# Fitting a helical minibinder to a YsxB-like protein

A tyrosine lies among the alanines and leucines on a helical face of the YsxB-like protein, an aromatic landmark in a largely nonpolar patch. That patch is the target of a 73-residue minibinder. All structures and binding outcomes here come from a structure prediction model, and none has been measured in an assay.

Target sequence: MIKLTSQSNGDQIRIMVSGHAGAGPHGYDLVCAAVSALTQSLEINAERAETFDKAGLSEIDMPYCIVNMVLYKAYLRSMRVLADQYPDNIAIGDIAEDQE

Starting binder: SPSVPDRLFGFIDSVIDLADGEFPGARFVREFRAKLERLKETHRRGEHPAPEQMRRVFQFIRDLVERYKRAAQ

The landmark is target Tyr75, which meets Phe11 on the binder's first helix. The binder's third helix runs alongside, reaching target Asn45 and Val67. Each mutant is made from the current lead, initially the starting binder, and compared with it.

## 1. What does Ser14Glu do?

Prediction: Ser14Glu ranks far worse. In helix 1, serine rests against target Ala74 and hydrogen-bonds to Arg77. Glutamate could in principle pair with that arginine, but the mutant has no reliable pose, suggesting too little room for a long, charged side chain.

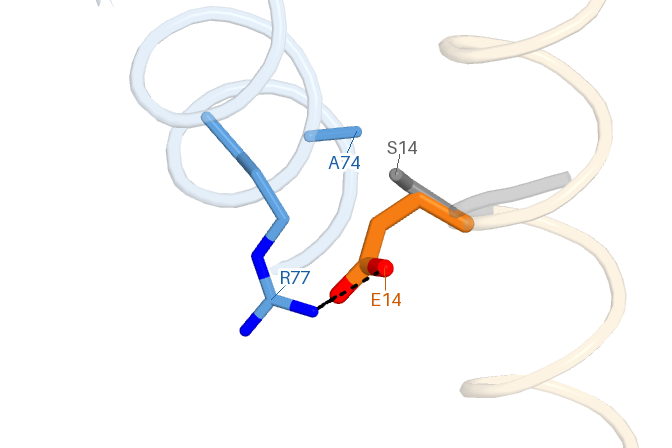
Ser14Glu near target Ala74 and Arg77, with the old side chain gray, the new one orange and target residues blue. Dashes in these pictures mark polar contacts in a single prediction; the description keeps to bonds found in a majority of the models.

## 2. How does Leu8Tyr fare?

Prediction: With Leu8Tyr, predicted affinity falls sharply. This helix 1 leucine nestles against target Ala37 and Leu38. The mutant cannot be placed confidently, perhaps because a rigid, hydroxyl-tipped ring fits poorly there.

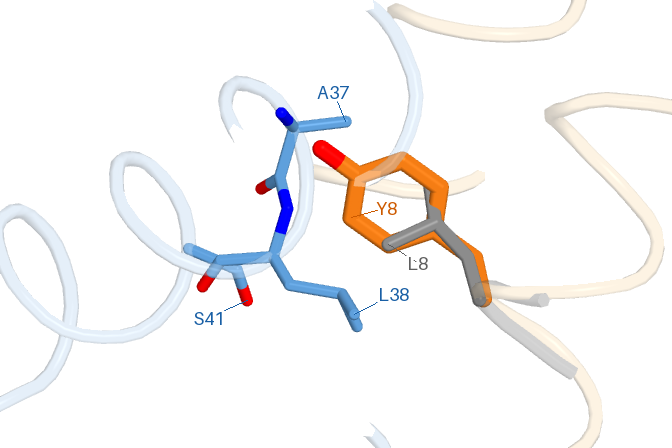
Leu8Tyr beside target Ala37, Leu38 and Ser41.

## 3. What about Leu8Ser?

Prediction: Leu8Ser is also a much poorer predicted binder, with an uncertain pose. Small, polar serine probably cannot cover target Ala37 and Leu38. Together, the two substitutions suggest that this spot prefers a medium-sized hydrophobic residue.

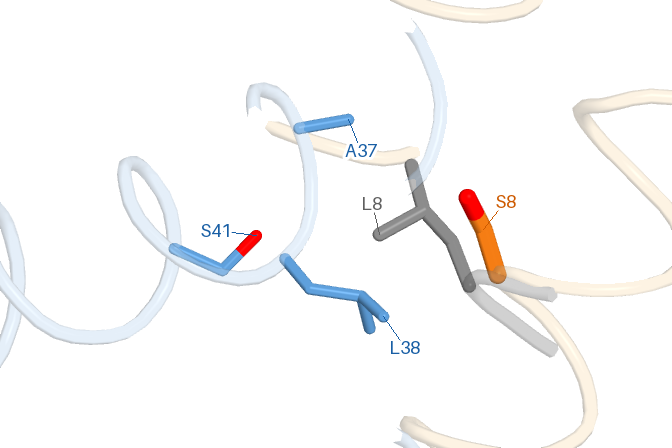
Leu8Ser laid onto the earlier pose, with target Ala37, Leu38 and Ser41.

## 4. Does the charge reversal Glu22Lys matter?

Prediction: Glu22Lys is expected to hurt badly. Glutamate at the end of helix 1 lies against target Ile66, while lysine leaves the docking unresolved. A nonpolar neighbor does not explain this preference between charges.

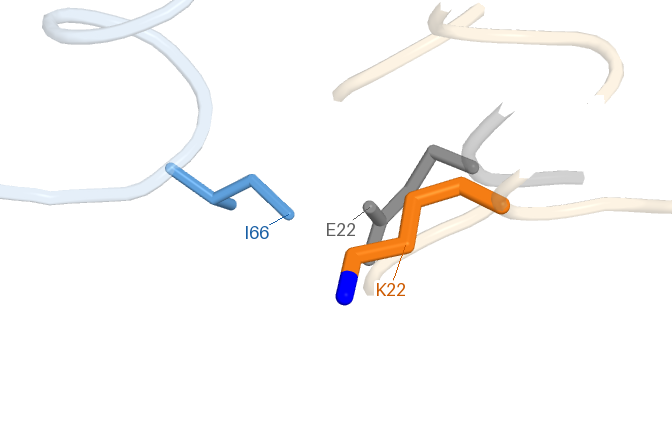
Glu22Lys next to target Ile66.

## 5. What comes of Ile16Leu?

Prediction: Ile16Leu ranks far better and becomes the current lead. Neither residue keeps a steady hold on the target, so contacts do not explain the gain. Leucine generally suits helices better than isoleucine, which branches next to the backbone, and it may stabilize helix 1 or the binder's core.

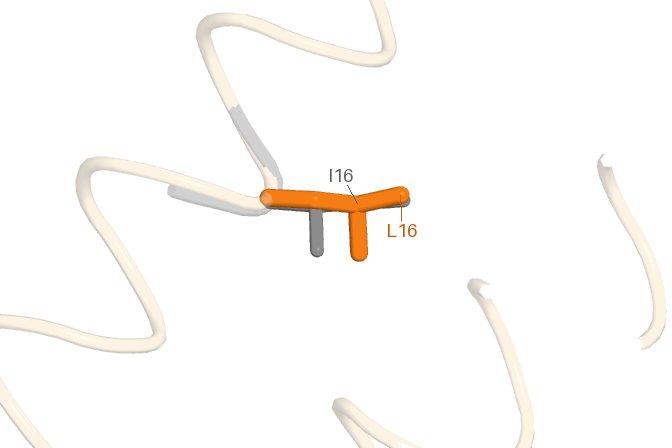
Ile16Leu, with no target residue near enough to draw.

## 6. How does Val65Tyr compare?

Prediction: The predicted effect of Val65Tyr is strongly negative. Valine in helix 3 sits against target Asn45. With tyrosine no convincing complex emerges, possibly because the large ring holds the helices apart.

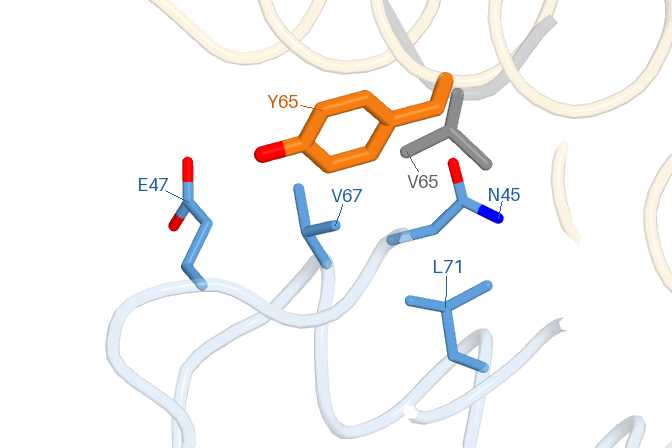
Val65Tyr overlaid on the earlier pose, near target Asn45, Glu47, Val67 and Leu71.

## 7. What happens with Lys69Asn?

Prediction: Lys69Asn ranks far below the lead, and its placement is unclear. The helix 3 lysine reaches target Glu47 and Val67, plausibly offering positive charge to one and a hydrocarbon stem to the other. Short, neutral asparagine is ill equipped for either role.

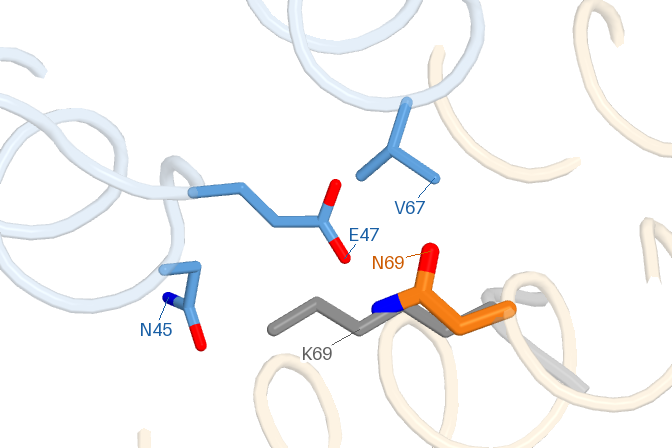
Lys69Asn laid onto the earlier pose, with target Asn45, Glu47 and Val67.

## 8. Where does Ile61Leu rank?

Prediction: Ile61Leu is a poorer predicted binder. Isoleucine in helix 3 only grazes target Ser41 and Asn45, whereas leucine settles against both. Binder Leu18 also gains target Ala74, and binder Phe58 gains target Ser41. The added contacts do not explain the decline, a reminder that more touching need not mean a better fit.

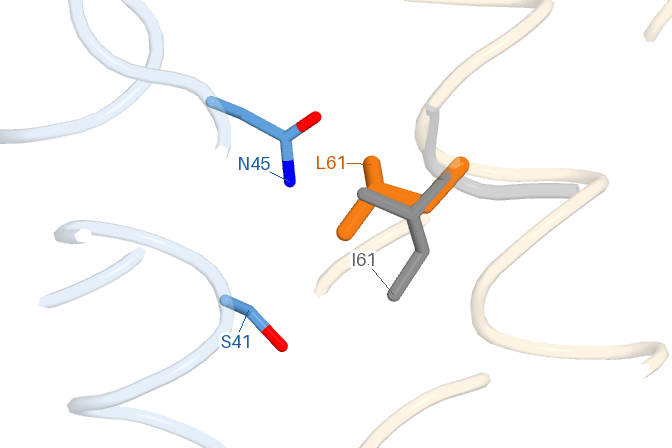
Ile61Leu beside target Ser41 and Asn45.

## 9. What does Val65Ser change?

Prediction: Predicted affinity drops steeply with Val65Ser, and no dependable pose remains. Serine could hydrogen-bond to target Asn45, but valine's nonpolar bulk against that residue appears to be worth more.

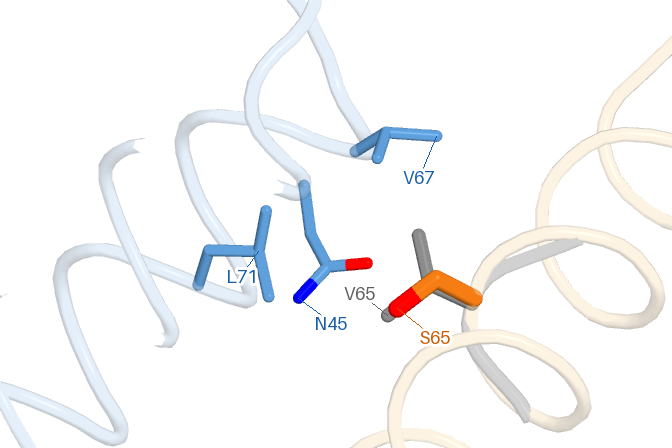
Val65Ser overlaid on the earlier pose, near target Asn45, Val67 and Leu71.

## 10. How does Val65Ile do?

Prediction: Val65Ile ranks much worse. Isoleucine keeps valine's contact with target Asn45 and adds Leu71, so the contacts offer no clear cause. With tyrosine and serine also losing, the position seems to need something very close to valine's size and shape.

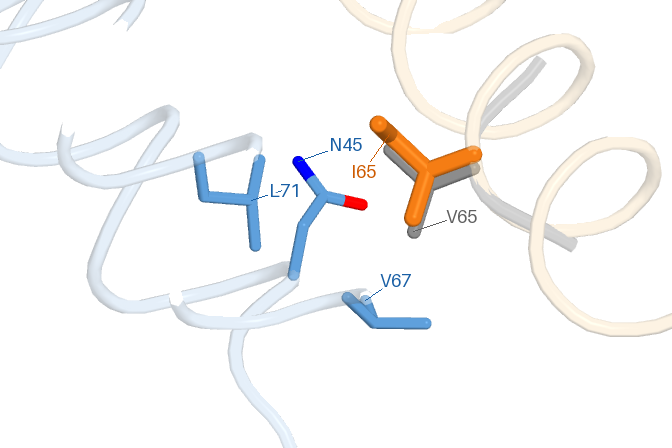
Val65Ile with target Asn45, Val67 and Leu71.

## 11. What is the effect of Tyr68Lys?

Prediction: Tyr68Lys is expected to hurt considerably. The helix 3 tyrosine covers target Val67 and Val70, while the mutant's position is uncertain. Bringing a charge onto these greasy side chains is probably costly.

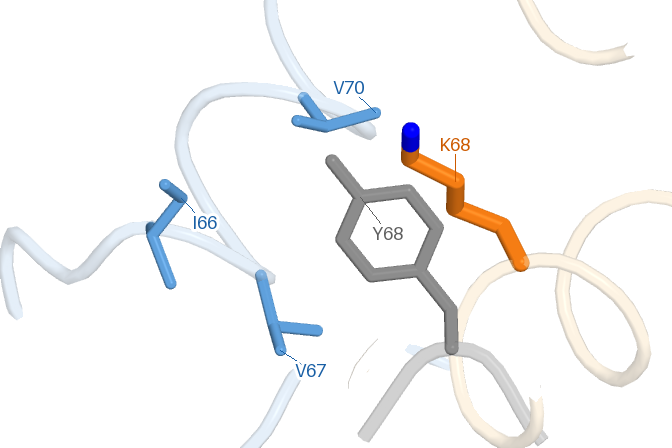
Tyr68Lys near target Ile66, Val67 and Val70.

## 12. What follows from Phe11Asn?

Prediction: Phe11Asn makes a far poorer predicted binder. Phenylalanine in helix 1 spans target Leu38, Ser41, Ala74 and Tyr75. Asparagine yields no trustworthy pose, likely because a small amide leaves this central, mostly hydrophobic space unfilled.

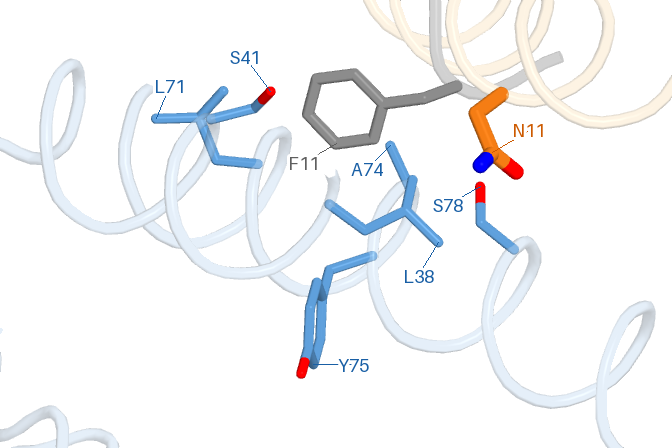
Phe11Asn laid onto the earlier pose, among target residues including Leu38, Ser41, Ala74 and Tyr75.

## 13. Does Val4Ile make a difference?

Prediction: Val4Ile has a large negative predicted effect. Early in helix 1, both side chains meet target Ala33 and Ala34. The unchanged partners leave the loss unexplained, though the extra carbon may crowd a close approach between helices.

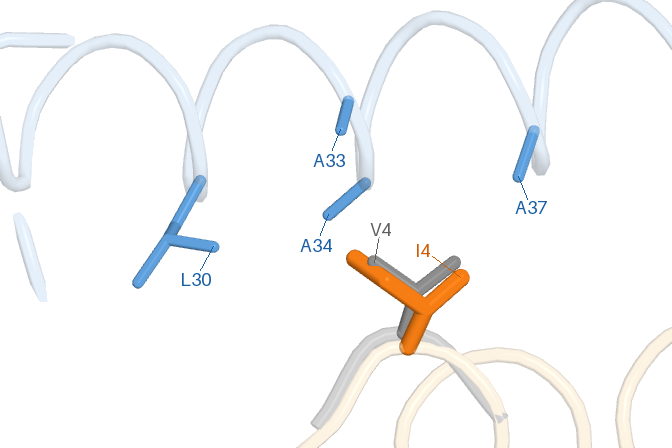
Val4Ile beside target Leu30, Ala33, Ala34 and Ala37.

## 14. How does Tyr68Leu fare?

Prediction: Predicted affinity rises with Tyr68Leu, which joins Ile16Leu in the current lead. Leucine retains tyrosine's contacts with target Val67 and Val70. Elsewhere, binder Leu18 gains target Ala74, binder Glu22 gains target Met69, and binder Phe23 gains target Ile66. Unlike lysine, leucine keeps the patch nonpolar, and being smaller than tyrosine may let its neighbors settle closer.

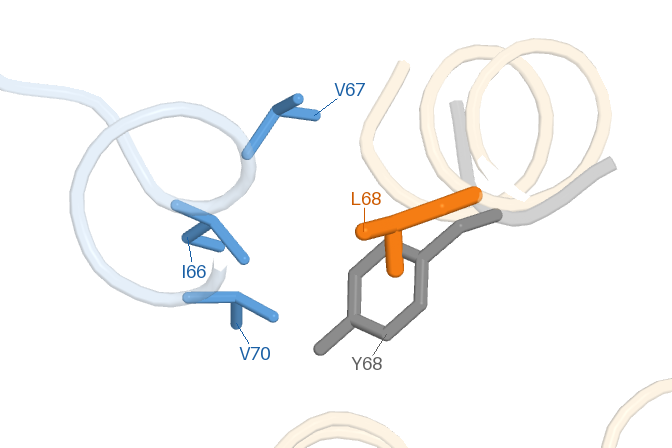
Tyr68Leu near target Ile66, Val67 and Val70.

## 15. What does Val15Glu do?

Prediction: Val15Glu ranks far worse than the lead. Valine in helix 1 touches target Val70, and the mutant cannot be docked with confidence. Glutamate would probably have to shed water against this nonpolar surface for little in return.

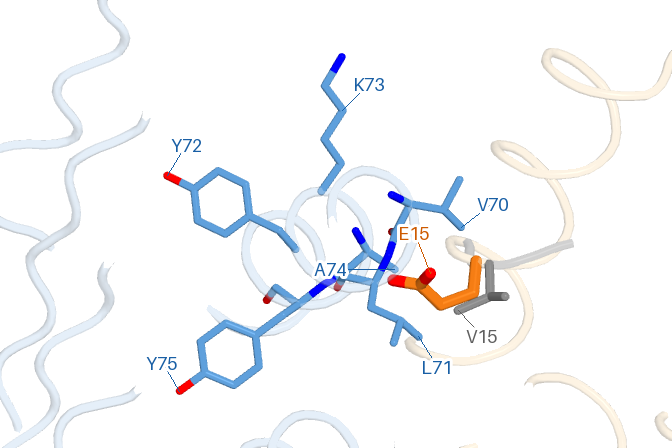
Val15Glu overlaid on the earlier pose, with target Val70 through Tyr75.

## 16. What about Phe58Ile?

Prediction: Phe58Ile leaves predicted affinity about level, so the lead keeps phenylalanine. The helix 3 ring touches target Ala37, while isoleucine makes no lasting target contact. That interaction therefore looks dispensable.

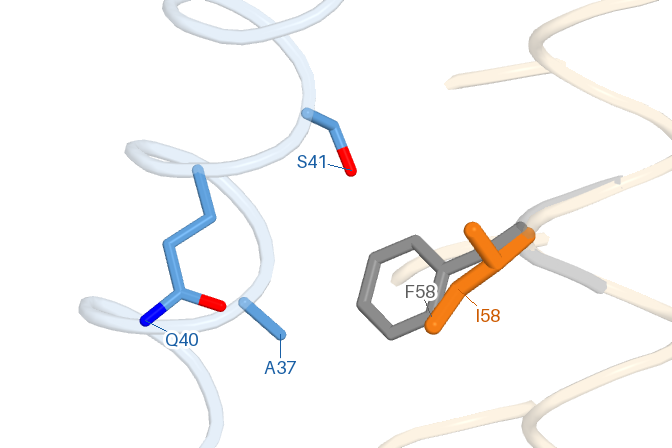
Phe58Ile with target Ala37, Gln40 and Ser41.

## 17. Where does Arg62Asn land?

Prediction: Arg62Asn ranks about the same and is not carried forward. Arginine in helix 3 merely brushes target Asn45, whereas asparagine hydrogen-bonds to it. The new bond may simply replace one with water, for little net gain.

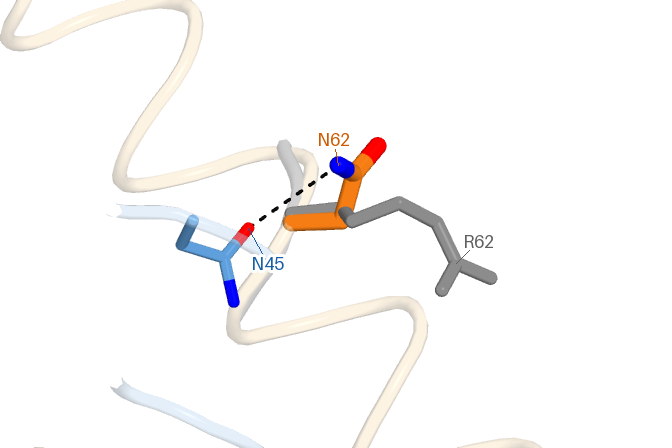
Arg62Asn next to target Asn45.

## What this target wants from a binder

The best design overall is Ile16Leu/Tyr68Leu, which ranks far above the start and has a confidently predicted interface.

Final binder: SPSVPDRLFGFIDSVLDLADGEFPGARFVREFRAKLERLKETHRRGEHPAPEQMRRVFQFIRDLVERLKRAAQ

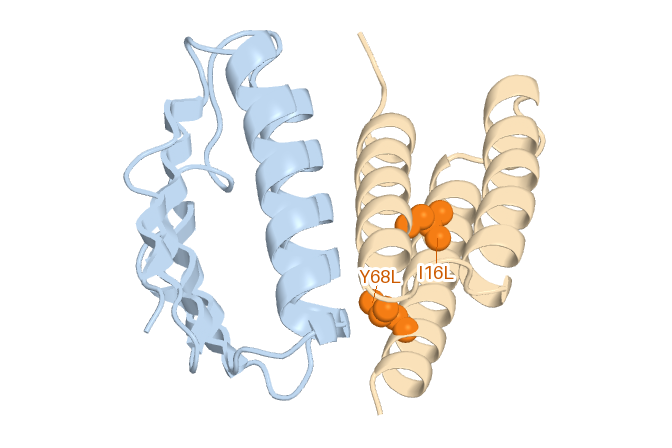
The final complex, with the target pale blue, the binder pale orange and side chains that differ from the start as orange spheres.

The predictions favor a hydrophobic stripe along binder helix 1, matched in size to the target. It has compact Val4 against target Ala33 and Ala34, medium-sized Leu8 against Ala37 and Leu38, aromatic Phe11 beside Tyr75, and nonpolar Val15 against Val70. On the same helix, small serine is preferred to glutamate at 14, glutamate to lysine at 22, and leucine to isoleucine at 16, away from the interface.

On binder helix 3, they favor valine at 65 against target Asn45, leucine at 68 over Val67 and Val70, and a long, positive lysine at 69 beside Glu47. Isoleucine outranks leucine at 61, while positions 58 and 62 tolerate the substitutions tried.

The predictions argue against adding charge over the target's nonpolar patch, replacing hydrophobic anchors with small polar residues, and enlarging binder Val4 or Val65 by even one carbon.